# Fitting a minibinder to a DUF4279 domain

A tyrosine sits on one strand of the target, a DUF4279 domain-containing protein from an Alphaproteobacteria bacterium. In the starting design, a 69-residue helical minibinder, a glutamate, a proline and an aspartate gathered around it. The structures and binding effects described here may be plausible, but all were computed and none measured.

Target sequence: MTRSTEAPPRTTAFATLRFSGDRLDPDRVTAILGVQPTKAYRKGECYLAGPRAGYVTGRTGVWVLATDSVVDNAELDPHLEHLVNLILAGPERLKQLHELMSRNGVKADVSCFWRGRPGTRPPSIPAKVISRLNQLPAEIETDFEVDEA

Starting binder: MSYKEKRKELRKVAKSATSLEELKEAVRERKDIIEPDDIDYIVFWAKQTPEGRKFAEGLKEKLLEALQE

This is the structural model for those sequences.
Amino acid sequence: MTRSTEAPPRTTAFATLRFSGDRLDPDRVTAILGVQPTKAYRKGECYLAGPRAGYVTGRTGVWVLATDSVVDNAELDPHLEHLVNLILAGPERLKQLHELMSRNGVKADVSCFWRGRPGTRPPSIPAKVISRLNQLPAEIETDFEVDEA
Amino acid sequence: MSYKEKRKELRKVAKSATSLEELKEAVRERKDIIEPDDIDYIVFWAKQTPEGRKFAEGLKEKLLEALQE
Repeated sequence: MTRSTEAPPRTTAFATLRFSGDRLDPDRVTAILGVQPTKAYRKGECYLAGPRAGYVTGRTGVWVLATDSVVDNAELDPHLEHLVNLILAGPERLKQLHELMSRNGVKADVSCFWRGRPGTRPPSIPAKVISRLNQLPAEIETDFEVDEA
Repeated sequence: MSYKEKRKELRKVAKSATSLEELKEAVRERKDIIEPDDIDYIVFWAKQTPEGRKFAEGLKEKLLEALQE
């Protein structure tokens, strides 16, 4: 029987869709996308962080959906397809997102997250996924790392 | 500092911390660039190390507290 108290984490992947801006109304994003965010606040919004922490204040408006709460998959591609399908569910949704982004000075980002066991290779983001996210547009960021042995 | 550069910095800090107090201090030092939503990112990366797992309990709340002061 092999004993280990500090097994290395398994490969983990997820992505986030983030809308941000000083004039962002996060409830509008929720209404357009039809999903609750992982985290959302307006610029200057305060919420109680804990019994002794006091209030935490947003320095800008934020709406974030992290796919690890809704997609159960260790591979990155299903997480990205979830976000693409959400954003491009129909032409009216994209039009409403464009109007929000233009009118309120809102920007969109997609962050791709992957961490692999030693000997694995970071994923590549398919050109088709990149093209689809550019329709928003969403700046695409990657945070890929292979663990050391 | 761009959002991308901020996230690279925060990942580095989260992975290098060897104690809760070290990580809290790192957050305090960077209050001017950390949004509350960045705390989830920091917590995620801190939990990826053996040291971070040792102080992972309630880490999100503790770092949100440090962000206040």

Each step changed the binder and was compared with the parent sequence, the best design up to that point. Both chains had a Tyr41 at the outset.

## The loop and the third helix

The first step was Glu35Asp + Pro50Lys + Arg53Tyr. Glu35 hydrogen-bonded to the target's Tyr41 and to the backbone of its Arg59 and Thr60, Pro50 had no lasting contact, and Arg53 paired with target Glu6. Relative to the parent sequence, predicted complex formation was about the same, so the parent stayed. Asp35 still reached target Tyr41 and Arg59, though not Thr60. Lys50 grazed the target's Ser4, and Tyr53 rested on its Pro9.

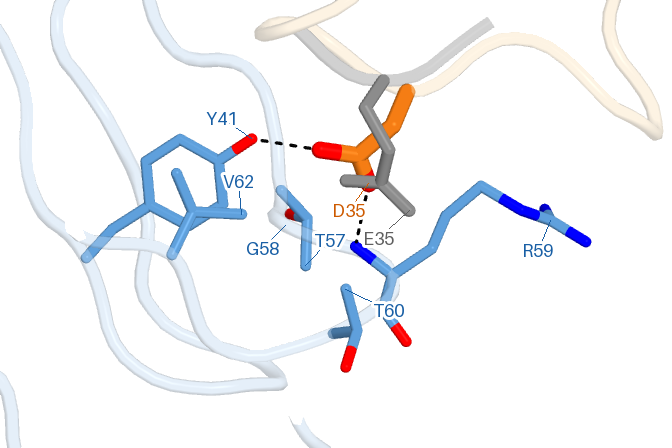
Glu35Asp near target Tyr41, Arg59 and Thr60, with the old side chain gray, the new one orange and target residues blue. Only one of the repeated predictions is pictured each time, with dashes for its possible hydrogen bonds; the text counts only contacts that most of the models share.

Glu35Thr + Tyr41Phe + Gln48Ile altered that glutamate, the binder tyrosine touching target Phe113 and Asp143, and a glutamine bonded to target Arg115. The trio weakened predicted binding and was dropped. No reliable pose emerged. Each change removed a hydrogen-bonding group, but none could be blamed individually.

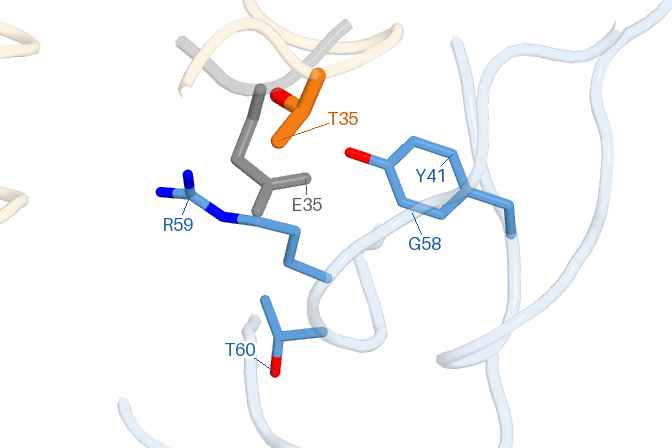
Glu35Thr beside target Tyr41, Arg59 and Thr60.

Next came Phe44Leu + Gln48Met. Phe44 lay against the target's Phe14 and Phe113, while Gln48 met its Arg115. In this variant, the binder's modelled hold was much stronger, and it became the parent sequence. Leu44 kept the same aromatic partners, Met48 packed against target Asp143, and binder Arg7 moved from target Arg18 to Ser111 and Glu141. Flexible nonpolar side chains may have let the helix settle better, though the credit belonged to the pair.

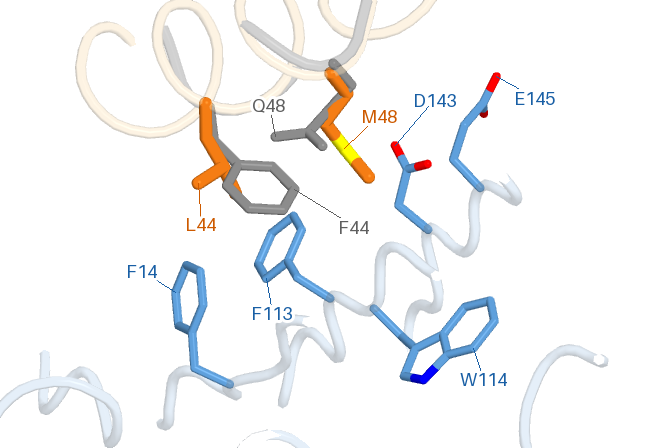
Phe44Leu + Gln48Met near target Phe14, Phe113 and Asp143, with the old binder laid onto the new pose.

Glu35Thr was then tried alone, replacing the link to target Tyr41, Arg59 and Thr60. It seemed to strongly disfavor complex formation in the model and was discarded. The binder could not be placed with confidence. Threonine is short, branched and uncharged, and probably could not stand in for a carboxylate accepting hydrogen bonds from the target's loop.

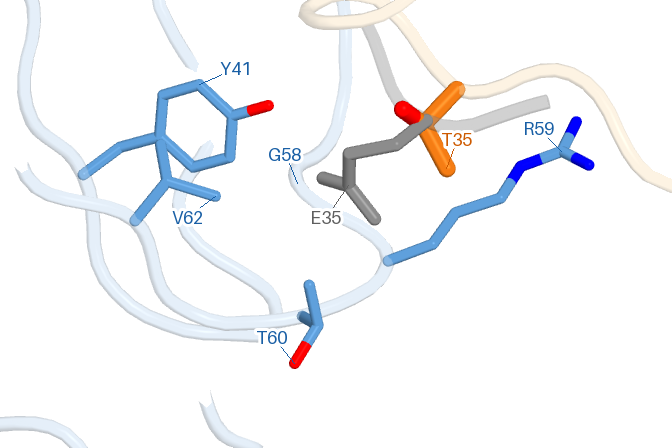
Glu35Thr with target Tyr41, Gly58, Arg59 and Thr60.

## Around the rim

In Arg11Tyr + Ile34Val + Glu61Asn, Arg11 had skimmed target residues 141 to 143, Ile34 had brushed target Arg59, and Glu61 had leaned on target Arg52 and Ala53. The combination greatly weakened predicted binding and was set aside. Without a dependable pose, the cause remained unclear.

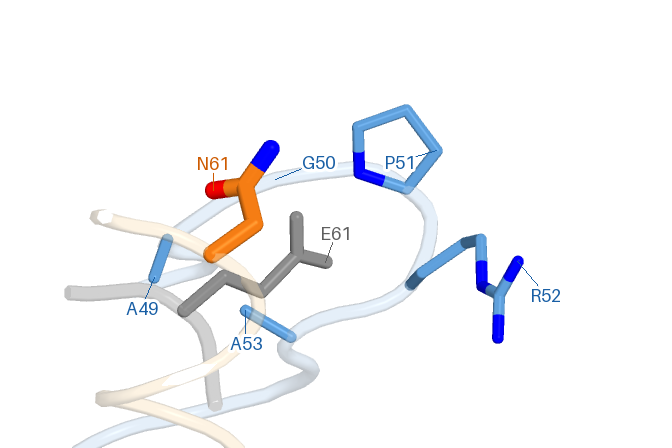
Glu61Asn near target Ala49, Arg52 and Ala53.

Leu64Phe enlarged a fifth-helix residue that touched target Ala49. The computed hold was stronger, and the change was carried forward. Phe64 covered both Ala49 and Val56 of the target, and binder Pro36 gained contact with target Tyr47. The broader ring probably buried more of this nonpolar patch.

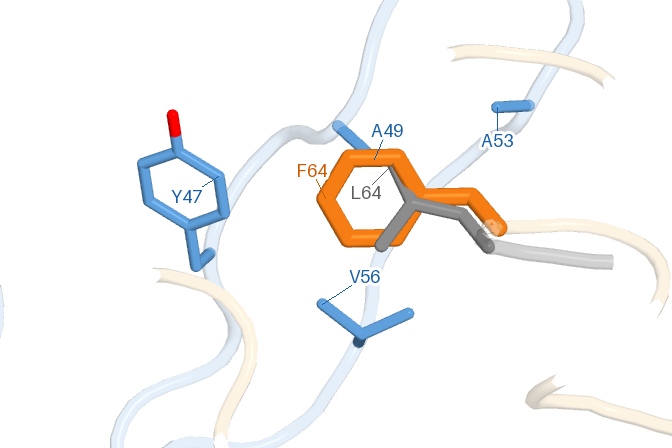
Leu64Phe among target Tyr47, Ala49 and Val56.

Asp32Gly removed the side chain of a loop residue whose backbone bonded to target Arg59. Relative to the parent sequence, predicted complex formation was heavily disfavored, and Asp32 stayed. The backbone bond survived, although binder Asp37 lost its salt bridge to target Lys39. These contacts hardly explained so large a drop; glycine may have loosened the loop.

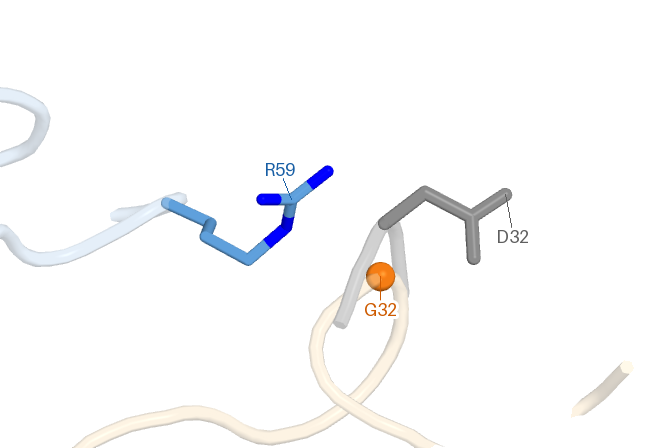
Asp32Gly next to target Arg59.

## The acidic residues and the first helix

Arg11Ser + Glu35Trp + Arg53Thr replaced a light contact with target Thr142 and Asp143, the loop glutamate, and an arginine now lying against target Arg115. Predicted binding weakened sharply, and the variant was dropped. No convincing complex formed in the model. Losing the carboxylate at 35 was a likely contributor, given the result for Glu35Thr alone.

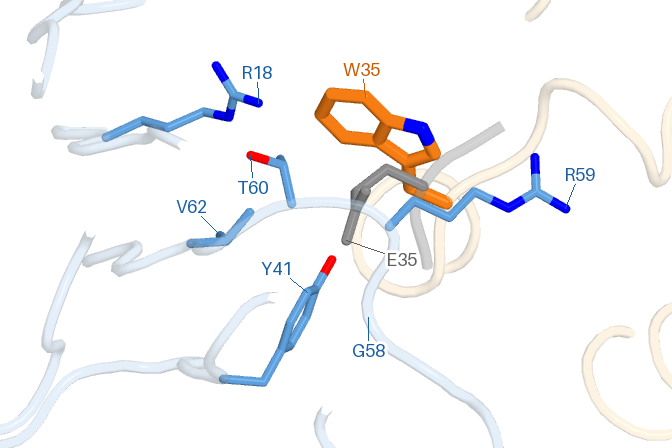
Glu35Trp near target Tyr41, Arg59 and Thr60.

Glu35Ser + Asp37Ala changed both acids around target Tyr41; Asp37 also formed salt bridges with the target's Arg18 and Lys39. The modelled hold was far weaker, with no trustworthy pose, and the parent sequence remained. Small neutral residues presumably left this basic region without suitable partners.

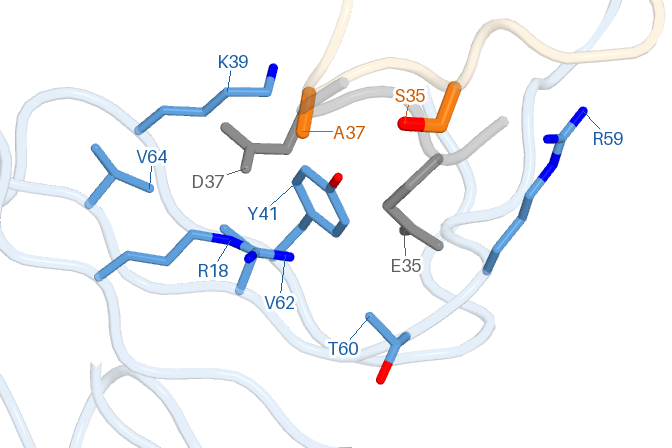
Glu35Ser + Asp37Ala with target Arg18, Lys39, Tyr41 and Arg59.

Tyr3Asp + Glu35Trp swapped a ring resting on target Arg18 and, again, the loop glutamate. The pair seemed to strongly disfavor complex formation in the prediction and was not kept. The binder's placement was uncertain. A bulky indole is a poor substitute for a carboxylate, which may have outweighed anything Asp3 offered Arg18.

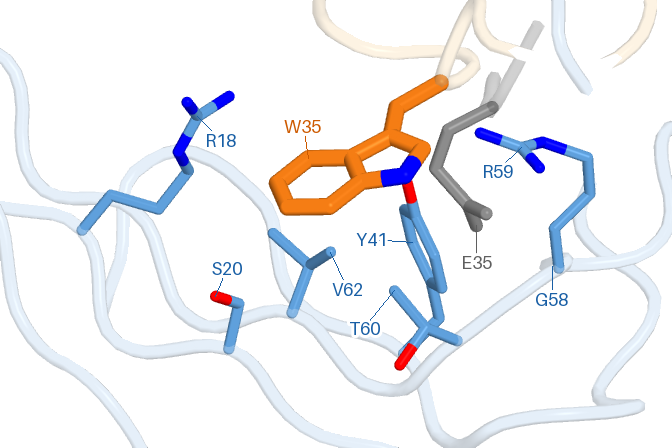
Glu35Trp beside target Arg18, Tyr41 and Arg59.

Arg11Thr shortened the side chain that skimmed target Thr142 and Asp143. It greatly weakened computed binding and was rejected. Thr11 still grazed Asp143, but binder Tyr41 lost target Thr16, and binder Asp37 lost its salt bridge to target Lys39. The local contacts explained little, so the cost may have come from a wider shift.

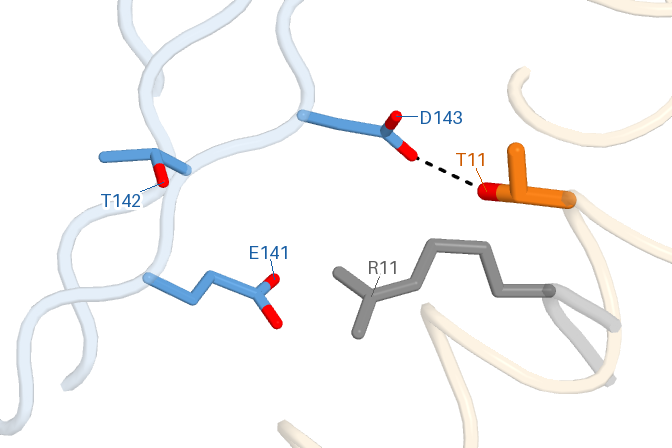
Arg11Thr facing target Glu141, Thr142 and Asp143.

Asp37Leu + Arg53Glu + Glu61Tyr altered the residues facing target Arg18 and Lys39, Arg115, and Arg52, respectively. In this variant the predicted hold was much weaker, so it went no further. Glu53 gained a salt bridge to Arg115, but Leu37 and Tyr61 traded theirs for packing, including on target Val64 and Ala49. The lost charge pairs probably mattered more than the gains.

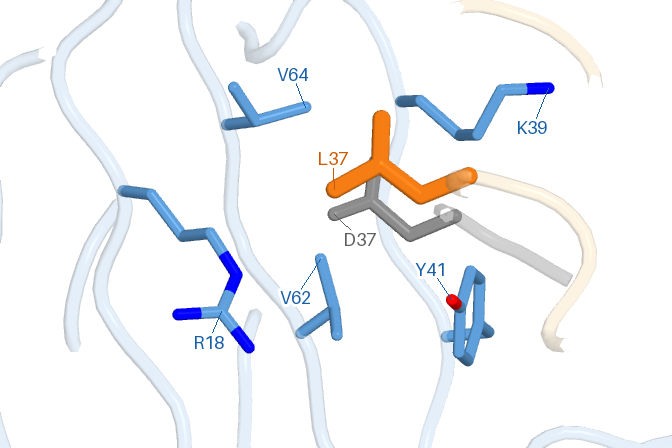
Asp37Leu among target Arg18, Lys39, Tyr41 and Val64.

Arg11Trp put a large ring in place of the light contact with target Thr142 and Asp143. Modelled complex formation was strongly disfavored, and the parent sequence stood. Trp11 reached target Phe113, but binder Tyr3 left target Arg18, and binder Arg7 left target Ser111 and Glu141. The new contact apparently came at the price of unseating the first helix.

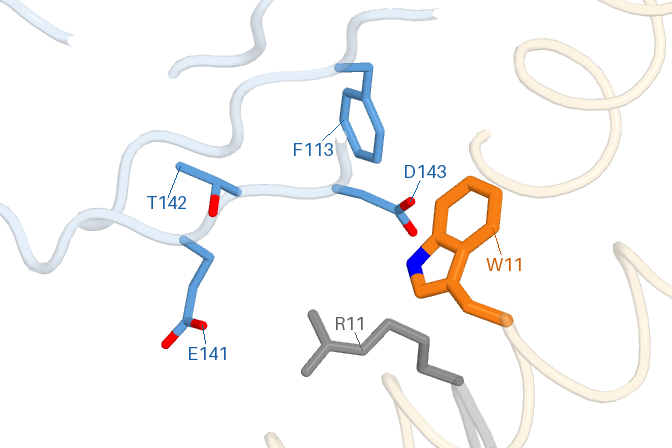
Arg11Trp near target Phe113 and Asp143.

## The face of the sheet

Tyr41His changed the binder ring that packed on target Thr16 and Phe113 and hydrogen-bonded to Thr16. It weakened predicted binding and was discarded. His41 kept only Phe113, suggesting that the smaller, more polar ring covered too little of the sheet.

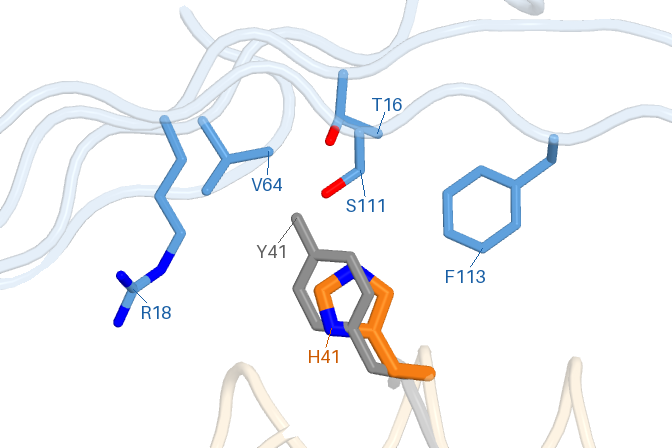
Tyr41His over target Thr16, Ser111 and Phe113.

Arg11Asn + Tyr41Trp + Lys47Gly revisited the residues facing target Asp143 and Thr16, along with a lysine that brushed target Arg115. The computed hold was stronger, and this became the parent sequence. Trp41 spread across the target's Phe14, Thr16, Ser111 and Phe113, Asn11 hydrogen-bonded to its Asp143, and Gly47 made no consistent contact. Wider aromatic coverage and a well-placed amide were plausible reasons, though no change was tested separately.

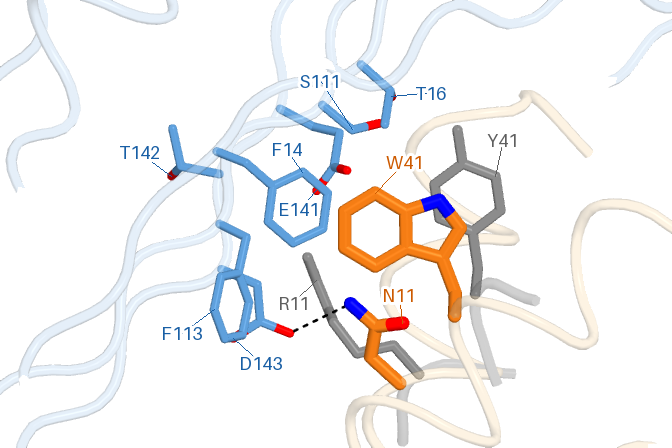
Arg11Asn + Tyr41Trp with target Phe14, Thr16, Phe113 and Asp143.

Glu35Asp + Trp41Phe shortened the acid bound to the target's loop and shrank that broad ring. Relative to the parent sequence, predicted complex formation was heavily disfavored, and neither change was kept. Asp35 lost target Thr60, while Phe41 lost target Phe14 and Ser111. Since Asp35 had been tolerated in the first step, the smaller ring was the likelier cause, though the two losses may have compounded.

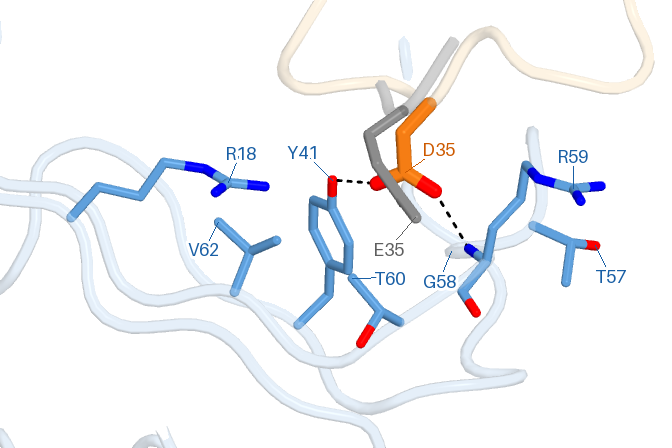
Glu35Asp near target Tyr41, Arg59 and Thr60.

Tyr3Asp + Arg7Lys + Leu44Pro replaced residues packed on target Arg18 and Asp109, Glu141, and Phe14 and Phe113, respectively. The set greatly weakened predicted binding, gave no credible pose and was dropped. Proline may have disrupted the third helix, but its effect was not isolated.

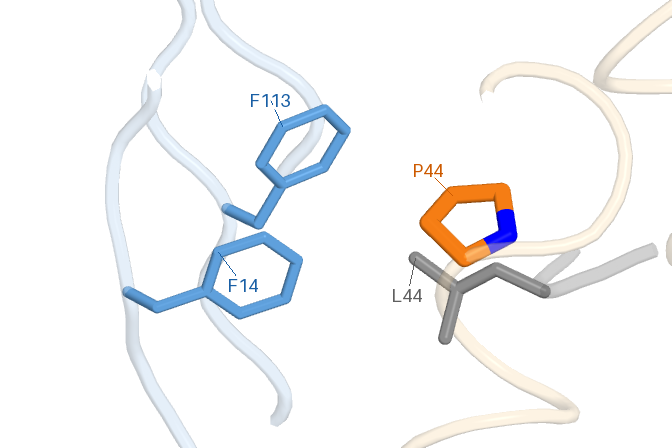
Leu44Pro beside target Phe14 and Phe113.

## The whole interface

The best design carried Arg11Asn + Tyr41Trp + Phe44Leu + Lys47Gly + Gln48Met + Leu64Phe. It was predicted to bind far better than the start, with a confidently modelled interface.

Final binder: MSYKEKRKELNKVAKSATSLEELKEAVRERKDIIEPDDIDWIVLWAGMTPEGRKFAEGLKEKLFEALQE

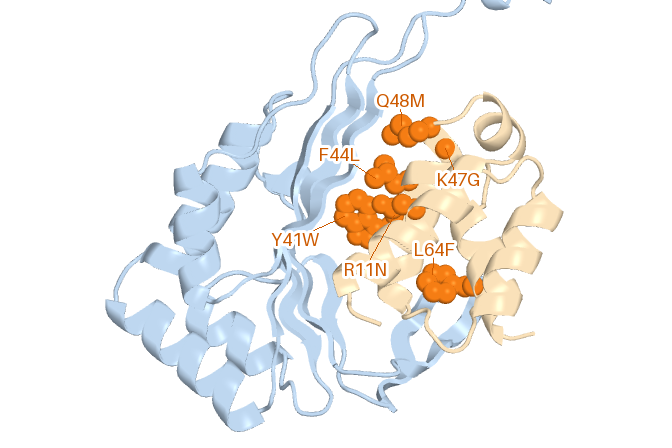
The final complex, with the target pale blue, the binder pale orange and side chains that differ from the start as orange spheres.

The predictions favored nonpolar cover for the target's Phe14 and Phe113, supplied by binder Trp41, Leu44, Trp45 and Met48, with tryptophan at 41 and the leucine and methionine each supported only in combination. They also favored phenylalanine at binder position 64, over target Ala49 and Val56.

Beside that packing, they favored acids: one at binder position 35, preferably glutamate, for target Tyr41 and the Arg59 and Thr60 backbone, and aspartate at 37 for target Arg18. Asparagine at binder position 11 suited target Asp143 in the final combination.

The changes to avoid, by the same predictions, were glycine at binder position 32, threonine or tryptophan at 11, smaller rings at 41, and loss of the acid at 35. Neutral residues at 37 and proline at 44 also looked risky, though they appeared only alongside other changes.